The target was a MobA-like NTP transferase domain-containing protein from Clostridium: MLIKKTAIILCGGKSSKGYKNKAFLRIGEKNFLDIIIEKISNFDEIIISCSNKKIFSNYSGISKIVEDDIQDIGPISGMYKSLNESRNSKVLMLSSDMPLVREEYIKKLGIYEFDEDALITFTNGSSQPLCGVYDKKVNNIIRSLIENKNYSVKELLKYISVRYIFPKESTFFRDVNNLEDYIDICSKSMQMKEIRNNSCFIVR

The starting binder was a nanobody (VHH): QVQLQESGGGLVQAGGSLRLSCAASGSVSRLAWTTWYRQAPGKQREWVATMLARGQKLYASSVEGRFTLSRDNAKNTVYLQMNSLKPEDTAVYYCNLDQRGKDYWGQGTQVTVSS

Structure prediction before any mutation:
């Protein structure tokens, strides 16, 4: 089923412990970006937001690549530029740091109808502004935030109307910065019995 | 600067009610988010409910239908009305205020629900 929305993957950040782009960290045979792209393959448009489009050139056949060269203000800059490039008014916003968000949940976000400015994941007392759907008109407010040197995507949510959606489990919305984070998340999931279909394995 | 004071805790029998207050003093933004958390001995802190800037109220599934947020803007106070209390609601309840990129915490108030 085709989802008539744009999906944007924010790949602009460096790993906190290295020089590699976090989107290319691996879980098994696949990197984070490949894992996420599989989950959004039914969206009408796929945009990769990044700081260096050359390292994402292999993805130009399946996605538009939007380069954002503003440094040190965080994901809000990539969000601003990529929303402006979206051909759909409703836009799924995903961080490459969350490769474990379930495909069924992403599809739920994709088909959910709402009148608010955004549909945002809320789990364990925290909003997840980089796991949600925005009306691209919020870019006017994003521009004002950037102009006033307020670079917090969480602060954006305080200025717009938001519908919050609550997933059953919070563990799949944690940032994954390295193999240790992945193993920690998988270990907590494995405390549940019958983890036969788990994607949790050690990359060797 | 903001200071928070929780109050309204105490001992109550199962099925009873309590109303917690989170009173804020100082420079409180109208865009602030106020959140209740609770922590039982030996357990991790658990989200209970959040009052958002525009008056939206979000509840953890464990308390939805039993707990109700309200706000008195004149007093800069957020209330948590707790009805149909259960022994598993026993915890220290903490108020958090999030404004202008900063978190403010109160000292907590004890709620004990006896069977």
């Amino acid at each position: 089923m085709l989802i008539k929305k744009t999906a944007i993957i924010l790949c602009g950040g460096k790993s906190s412990k290295g020089y590699k782009n976090k989107a290319f960290l691996r879980i098994g045979e696949k990197n984070f970006l490949d894992i996420i792209i599989e989950k959004i393959s039914n969206f009408d448009e796929i945009i990769i937001s990044c700081s260096n489009k050359k390292i994402f050139s292999n993805y130009s056949g399946i996605s538009k690549i939007v380069e954002d060269d503003i440094q040190d203000i965080g994901p809000i800059s990539g969000m601003y530029k990529s929303l402006n490039e979206s051909r759909n008014s409703k836009v799924l916003m995903l961080s490459s740091d969350m490769p474990l968000v379930r495909e069924e949940y992403i599809k739920k976000l994709g088909i959910y109808e709402f009148d608010e400015d955004a549909l945002i994941t809320f789990t364990n007392g925290s909003s997840q502004p980089l796991c949600g759907v925005y009306d691209k008109k919020v870019n006017n407010i994003i521009r004002s935030l950037i102009e006033n040197k307020n670079y917090s995507v969480k602060e954006l949510l305080k200025y717009i109307s938001v519908r919050y959606i609550f997933p059953k489990e919070s563990t799949f919305f944690r940032d994954v910065n390295n193999l240790e984070d992945y193993i920690d998340i998988c270990s907590k999931s494995m405390q549940m019995k019958e983890i036969r279909n788990n994607s949790c394995f050690i990359v060797r | 600067q903001v200071q928070l004071q929780e109050s309204g805790g105490g001992l109550v029998q199962a099925g009873g009610s309590l109303r917690l207050s989170c009173a804020a003093s100082g420079s409180v933004s109208r865009l602030a988010w106020t959140t209740w958390y609770r922590q039982a001995p030996g357990k991790q802190r658990e989200w209970v409910a959040t009052m958002l800037a525009r008056g939206q109220k979000l509840y953890a599934s464990s308390v939805e239908g039993r707990f109700t947020l309200s706000r008195d803007n004149a007093k800069n106070t957020v209330y948590l009305q707790m009805n149909s209390l259960k022994p598993e609601d026993t915890a220290v309840y903490y108020c958090n205020l999030d404004q202008r990129g900063k978190d403010y915490w109160g000292q907590g108030t004890q709620v004990t629900v006896s069977s």

The site combined an aromatic patch (F122, Y164, F166), a polar loop (N124 to S127) and a charged helical stretch carrying K154, E155 and K158. The nanobody initially laid W47, L52 and L58 over the aromatics and set W33 and D98 against the lysines. Numbering is sequential along each chain, with no antibody scheme; every residue cited from 122 upward is the target's, and the rest are the binder's. All structures and binding outcomes here were predicted, and none was measured.

## Design 1: W33E, T35P, L58F

Together, W33E and T35P in CDR1 and L58F in CDR2 were computed to be strongly favorable, and this design became the incumbent. W33 had leaned against S127, K154, L157 and K158. E33 instead formed a salt bridge with K154 and hydrogen-bonded to the side chain and backbone of S127, a natural fit for a carboxylate. P35 grazed G125, where threonine had made no steady contact, and F58 covered the same aromatics as leucine.

The pose also shifted: binder R30 engaged K158, while L31 left Y159 and D98 lost its salt bridge to K154. This design alone could not apportion the credit.

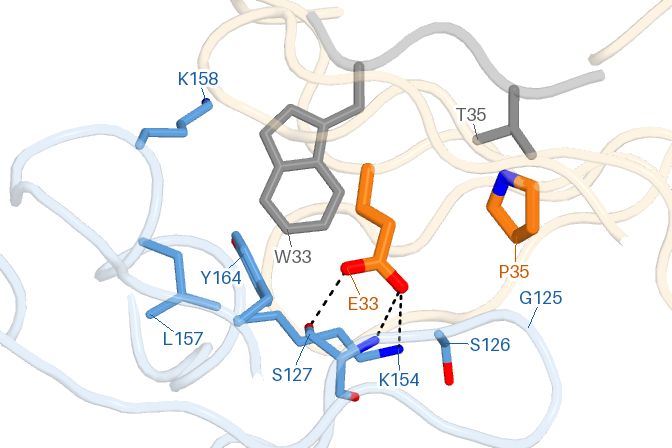
W33E and T35P near target G125, S127, K154 and K158, with old side chains gray, new ones orange and target residues blue. In every panel, a dashed line is a polar contact in that particular model; only those that persist from model to model count as bonds in the text.

## Design 2: R100K

R100K, in CDR3, made no appreciable computed difference and was not kept. Arginine had hydrogen-bonded to the backbone of N148 and K149, whereas lysine only brushed N150, S152 and E155. Those bonds apparently contributed little.

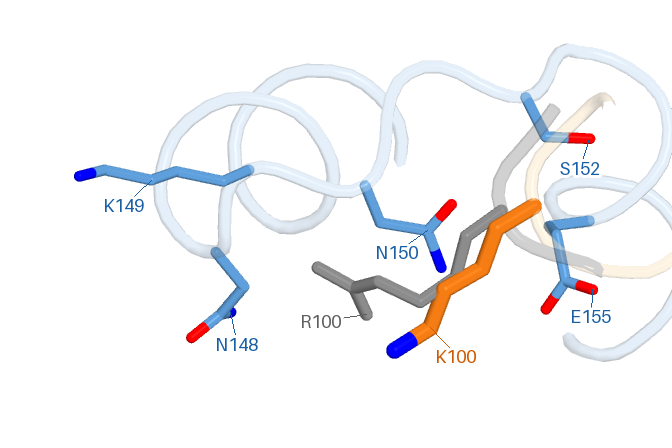
R100K beside target N148, K149, N150, S152 and E155.

## Design 3: T50Q, R54W, Q56A

The CDR2 combination T50Q, R54W and Q56A was computed to be strongly unfavorable. In the incumbent, T50 had rested against F122 and hydrogen-bonded to the G125 backbone, R54 had bonded to the K158 backbone, and Q56 had skimmed V162 and Y164. The variant could not be placed reliably, so no single mutation could be blamed.

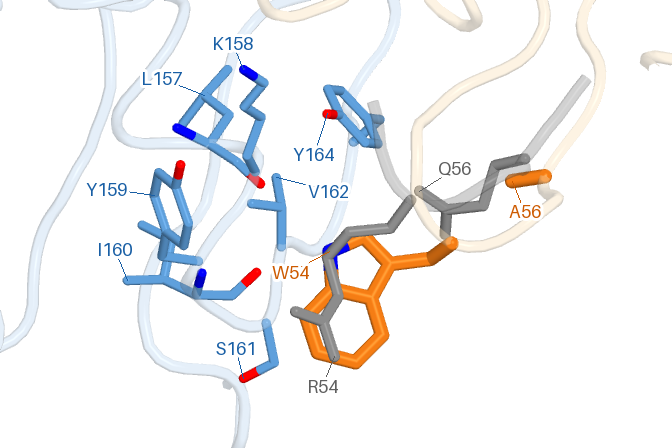
R54W and Q56A laid onto the earlier pose, near target K158, I160, V162 and Y164.

## Design 4: E33W

Restoring tryptophan with E33W proved highly unfavorable in the computation. The bonds from position 33 to S127 and K154 disappeared, and the starting contacts of W33, L31 and D98 returned. Since P35 and F58 were still present, this isolated E33 as important to the earlier gain. Polar pairing seemed to suit this spot better than a broad ring.

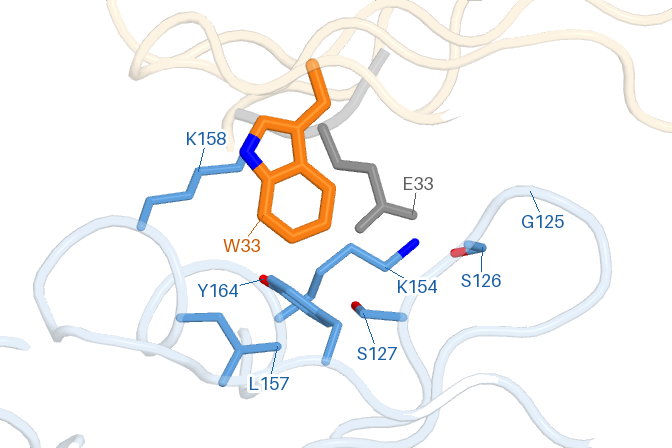
E33W among target S127, K154, L157 and K158.

## Design 5: Q99Y

Q99Y, in CDR3, was computed to be neutral, and the incumbent stood. Tyrosine, like glutamine, made only glancing contact with E155, so the ring found little to use. Binder R30 lost some of its hold on K158 at no evident cost.

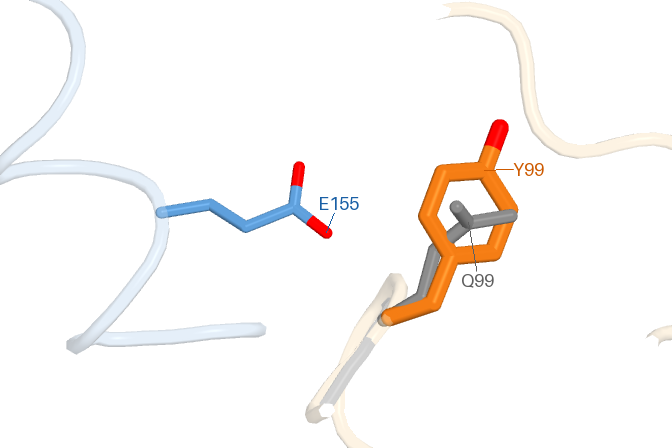
Q99Y next to target E155.

## Design 6: Q56Y

The computed effect of Q56Y was unfavorable. Tyrosine settled against Y164, which glutamine had only skimmed, and binder R30 no longer leaned on K158. The contacts did not explain the decline, since that same R30 contact had been lost harmlessly with Q99Y.

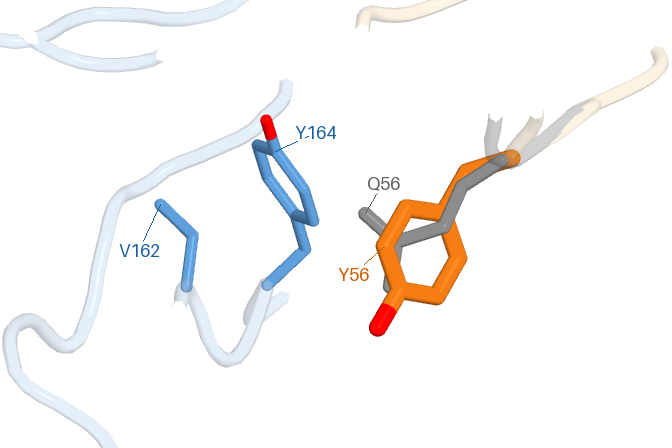
Q56Y beside target V162 and Y164.

## Design 7: L52E

With L52E, in CDR2, predicted binding stayed about level, so leucine was retained. Glutamate gave up leucine's contact with F122 but stayed against Y164 and hydrogen-bonded to it, while binder A53 reached L157. The new contacts may have offset the lost hydrophobic one.

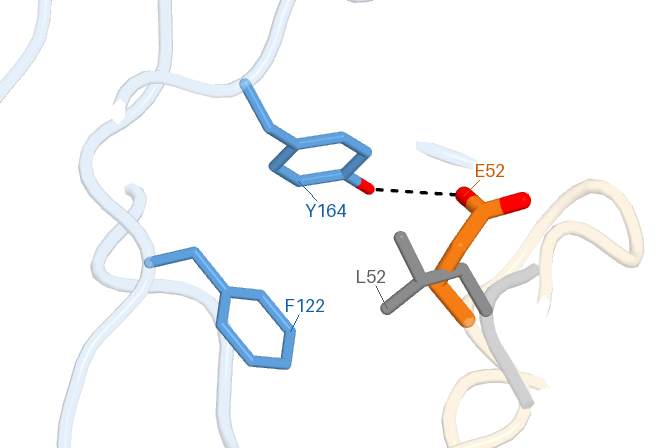
L52E against target F122 and Y164.

## Design 8: E33G

E33G was computed to be very unfavorable, and no dependable pose emerged. Glycine has no side chain to offer S127 or K154. Tryptophan's poor showing was therefore probably more than a matter of bulk.

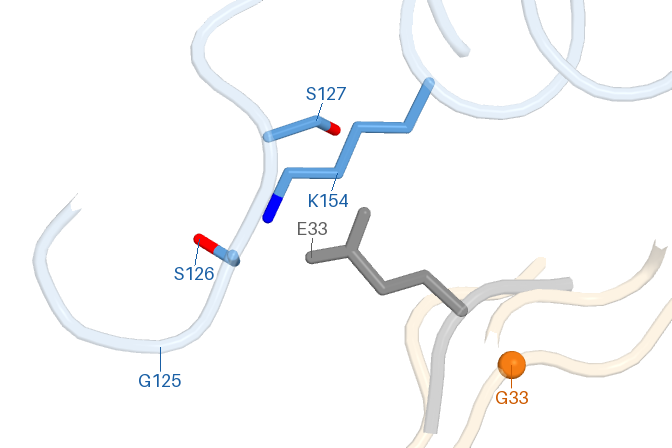
E33G near target S126, S127 and K154.

## Design 9: E33H

Histidine, introduced by E33H, also came out as strongly unfavorable in the prediction, with the binder's placement uncertain. It can hydrogen-bond but lacks the negative charge that paired with K154, suggesting that polarity alone was insufficient.

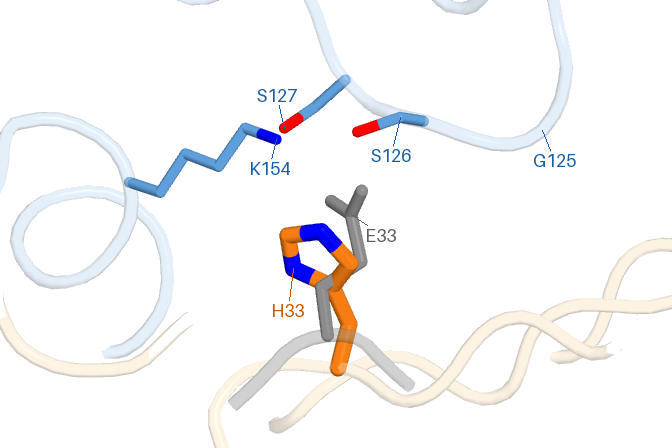
E33H near target S126, S127 and K154.

## Design 10: E33M, D98E, Q99L

Combining E33M with D98E and Q99L in CDR3 was computed to be deeply unfavorable, and gave no trustworthy pose. D98 had lain against K154, and Q99 at the fringe of E155. Losing the carboxylate at 33 would fit the other results there, although the CDR3 mutations may have contributed.

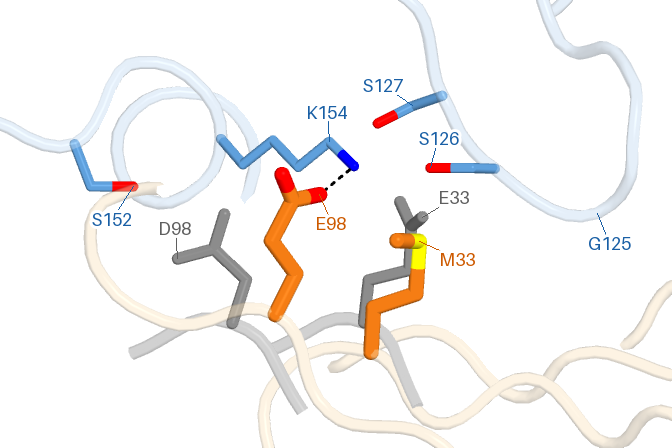
E33M and D98E near target S127, S152 and K154.

## Design 11: T50N

For T50N the computed effect was large and unfavorable. Asparagine kept the hydrogen bond to the G125 backbone but lost the contact with F122. Binder Y37 also lost its bond to the N124 backbone, and R30 loosened from K158. Threonine's compact, methyl-bearing side chain probably suited this junction of loop and aromatic ring, which would also fit the result with T50Q.

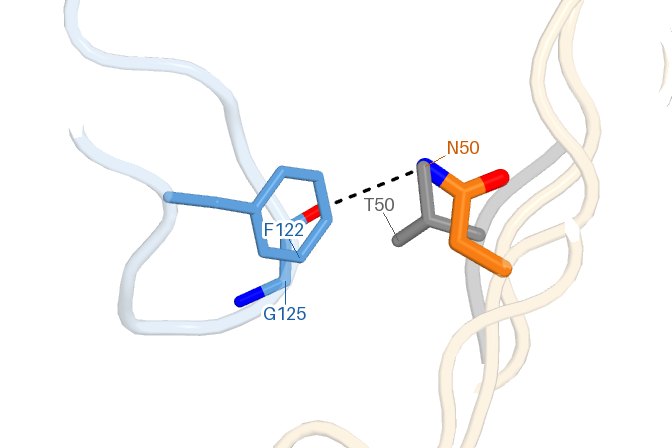
T50N beside target F122 and G125.

## Design 12: R30E

R30E, in CDR1, was computed to be favorable and gave a new incumbent. Glutamate kept the hydrogen bond from its own backbone to K158 but shed arginine's other contacts with that residue. No salt bridge appeared, so the gain may have come from replacing a positive charge with a negative one near the target's lysines.

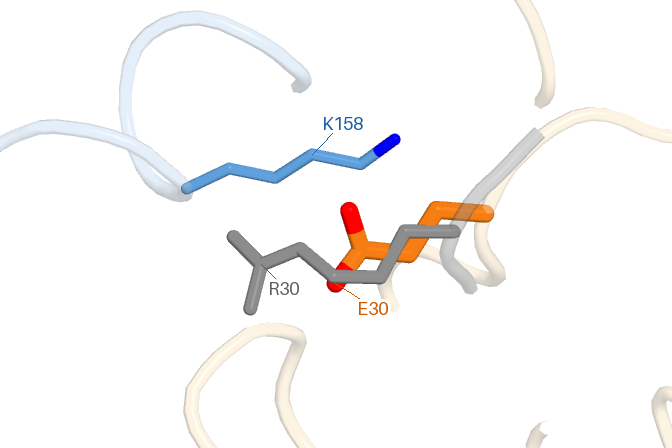
R30E next to target K158.

## Design 13: R54Q

R54Q left the computed outcome essentially unchanged and was not adopted. Arginine had lain along K158 and I160 and hydrogen-bonded to their backbones. Glutamine lost the packing but bonded to the backbone of L157, K158 and I160, so a neutral donor seemed adequate.

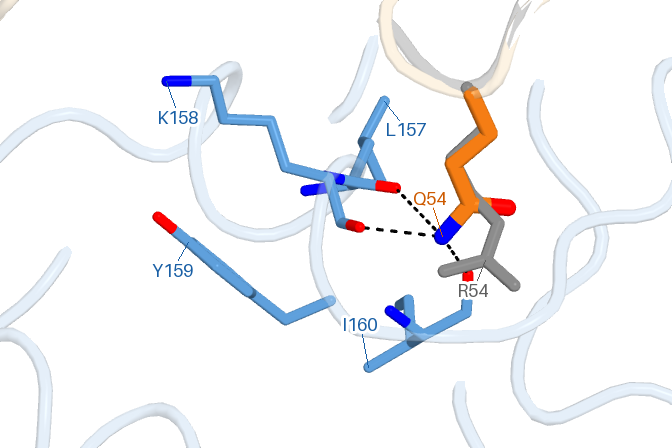
R54Q along target L157, K158 and I160.

## Design 14: R100Y

R100Y was computed to be neither favorable nor unfavorable, and arginine stayed. Its contact with N150 and backbone bond to E155 gave way to light touches on N150 and S152, and binder R54 slipped off I160. As with lysine, little seemed to depend on this side chain.

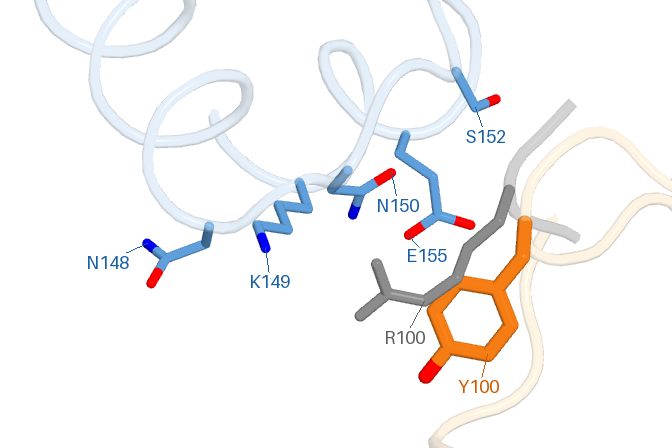
R100Y near target N150, S152 and E155.

## Design 15: R54W

On its own, R54W had little computed effect, leaving the incumbent in place. Tryptophan lost arginine's contacts with K158 but stayed against I160 and hydrogen-bonded to the backbone of L157 and I160; binder Q56 drew away from Y164. Although the background now included E30, this tolerance pointed toward T50Q or Q56A as the trouble in design 3.

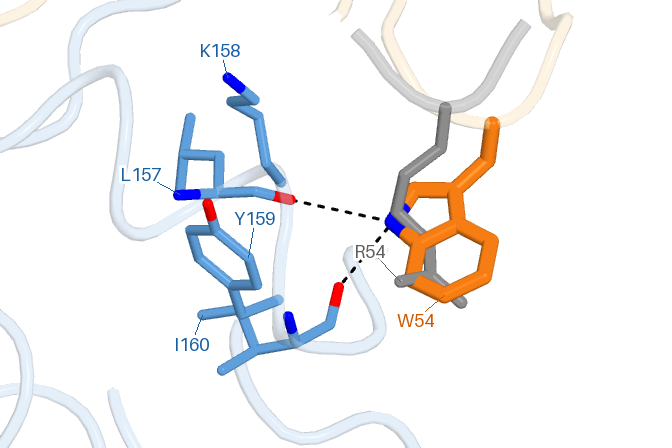
R54W along target L157, K158 and I160.

## Design 16: L52M

L52M was computed to be favorable and was carried forward. Methionine contacted F122 and Y164 just as leucine had, so the contacts alone did not explain the gain. Its flexible, sulfur-containing side chain may have fitted the rings more closely.

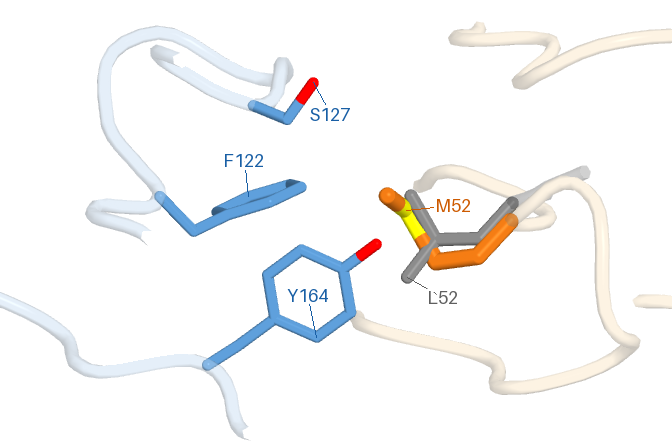
L52M near target F122, S127 and Y164.

## The final design

The best design carried R30E, W33E, T35P, L52M and L58F. It had a confidently predicted interface and was computed to be far more favorable than the start.

Its sequence was: QVQLQESGGGLVQAGGSLRLSCAASGSVSELAETPWYRQAPGKQREWVATMMARGQKFYASSVEGRFTLSRDNAKNTVYLQMNSLKPEDTAVYYCNLDQRGKDYWGQGTQVTVSS

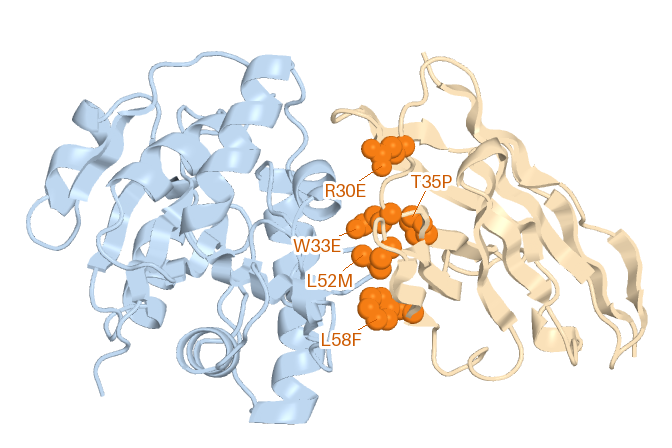
The final complex, with the target pale blue, the binder pale orange and side chains that differ from the start as orange spheres.

Above all, the predictions favored glutamate at binder position 33, pairing with target K154 and S127, and threonine at 50, spanning F122 and the G125 backbone. They favored methionine over leucine at 52, on the aromatic patch, and glutamate over arginine at 30, beside K158. W47 and F58 also covered the aromatics and Y37 bonded to the polar loop, but none of these, nor P35, was tested alone.

Position 54 accepted varied side chains able to donate hydrogen bonds to the target backbone, and the single mutations at 99 and 100 mattered little. The predictions argued against removing the carboxylate at 33, putting an amide at 50, or placing tyrosine at 56.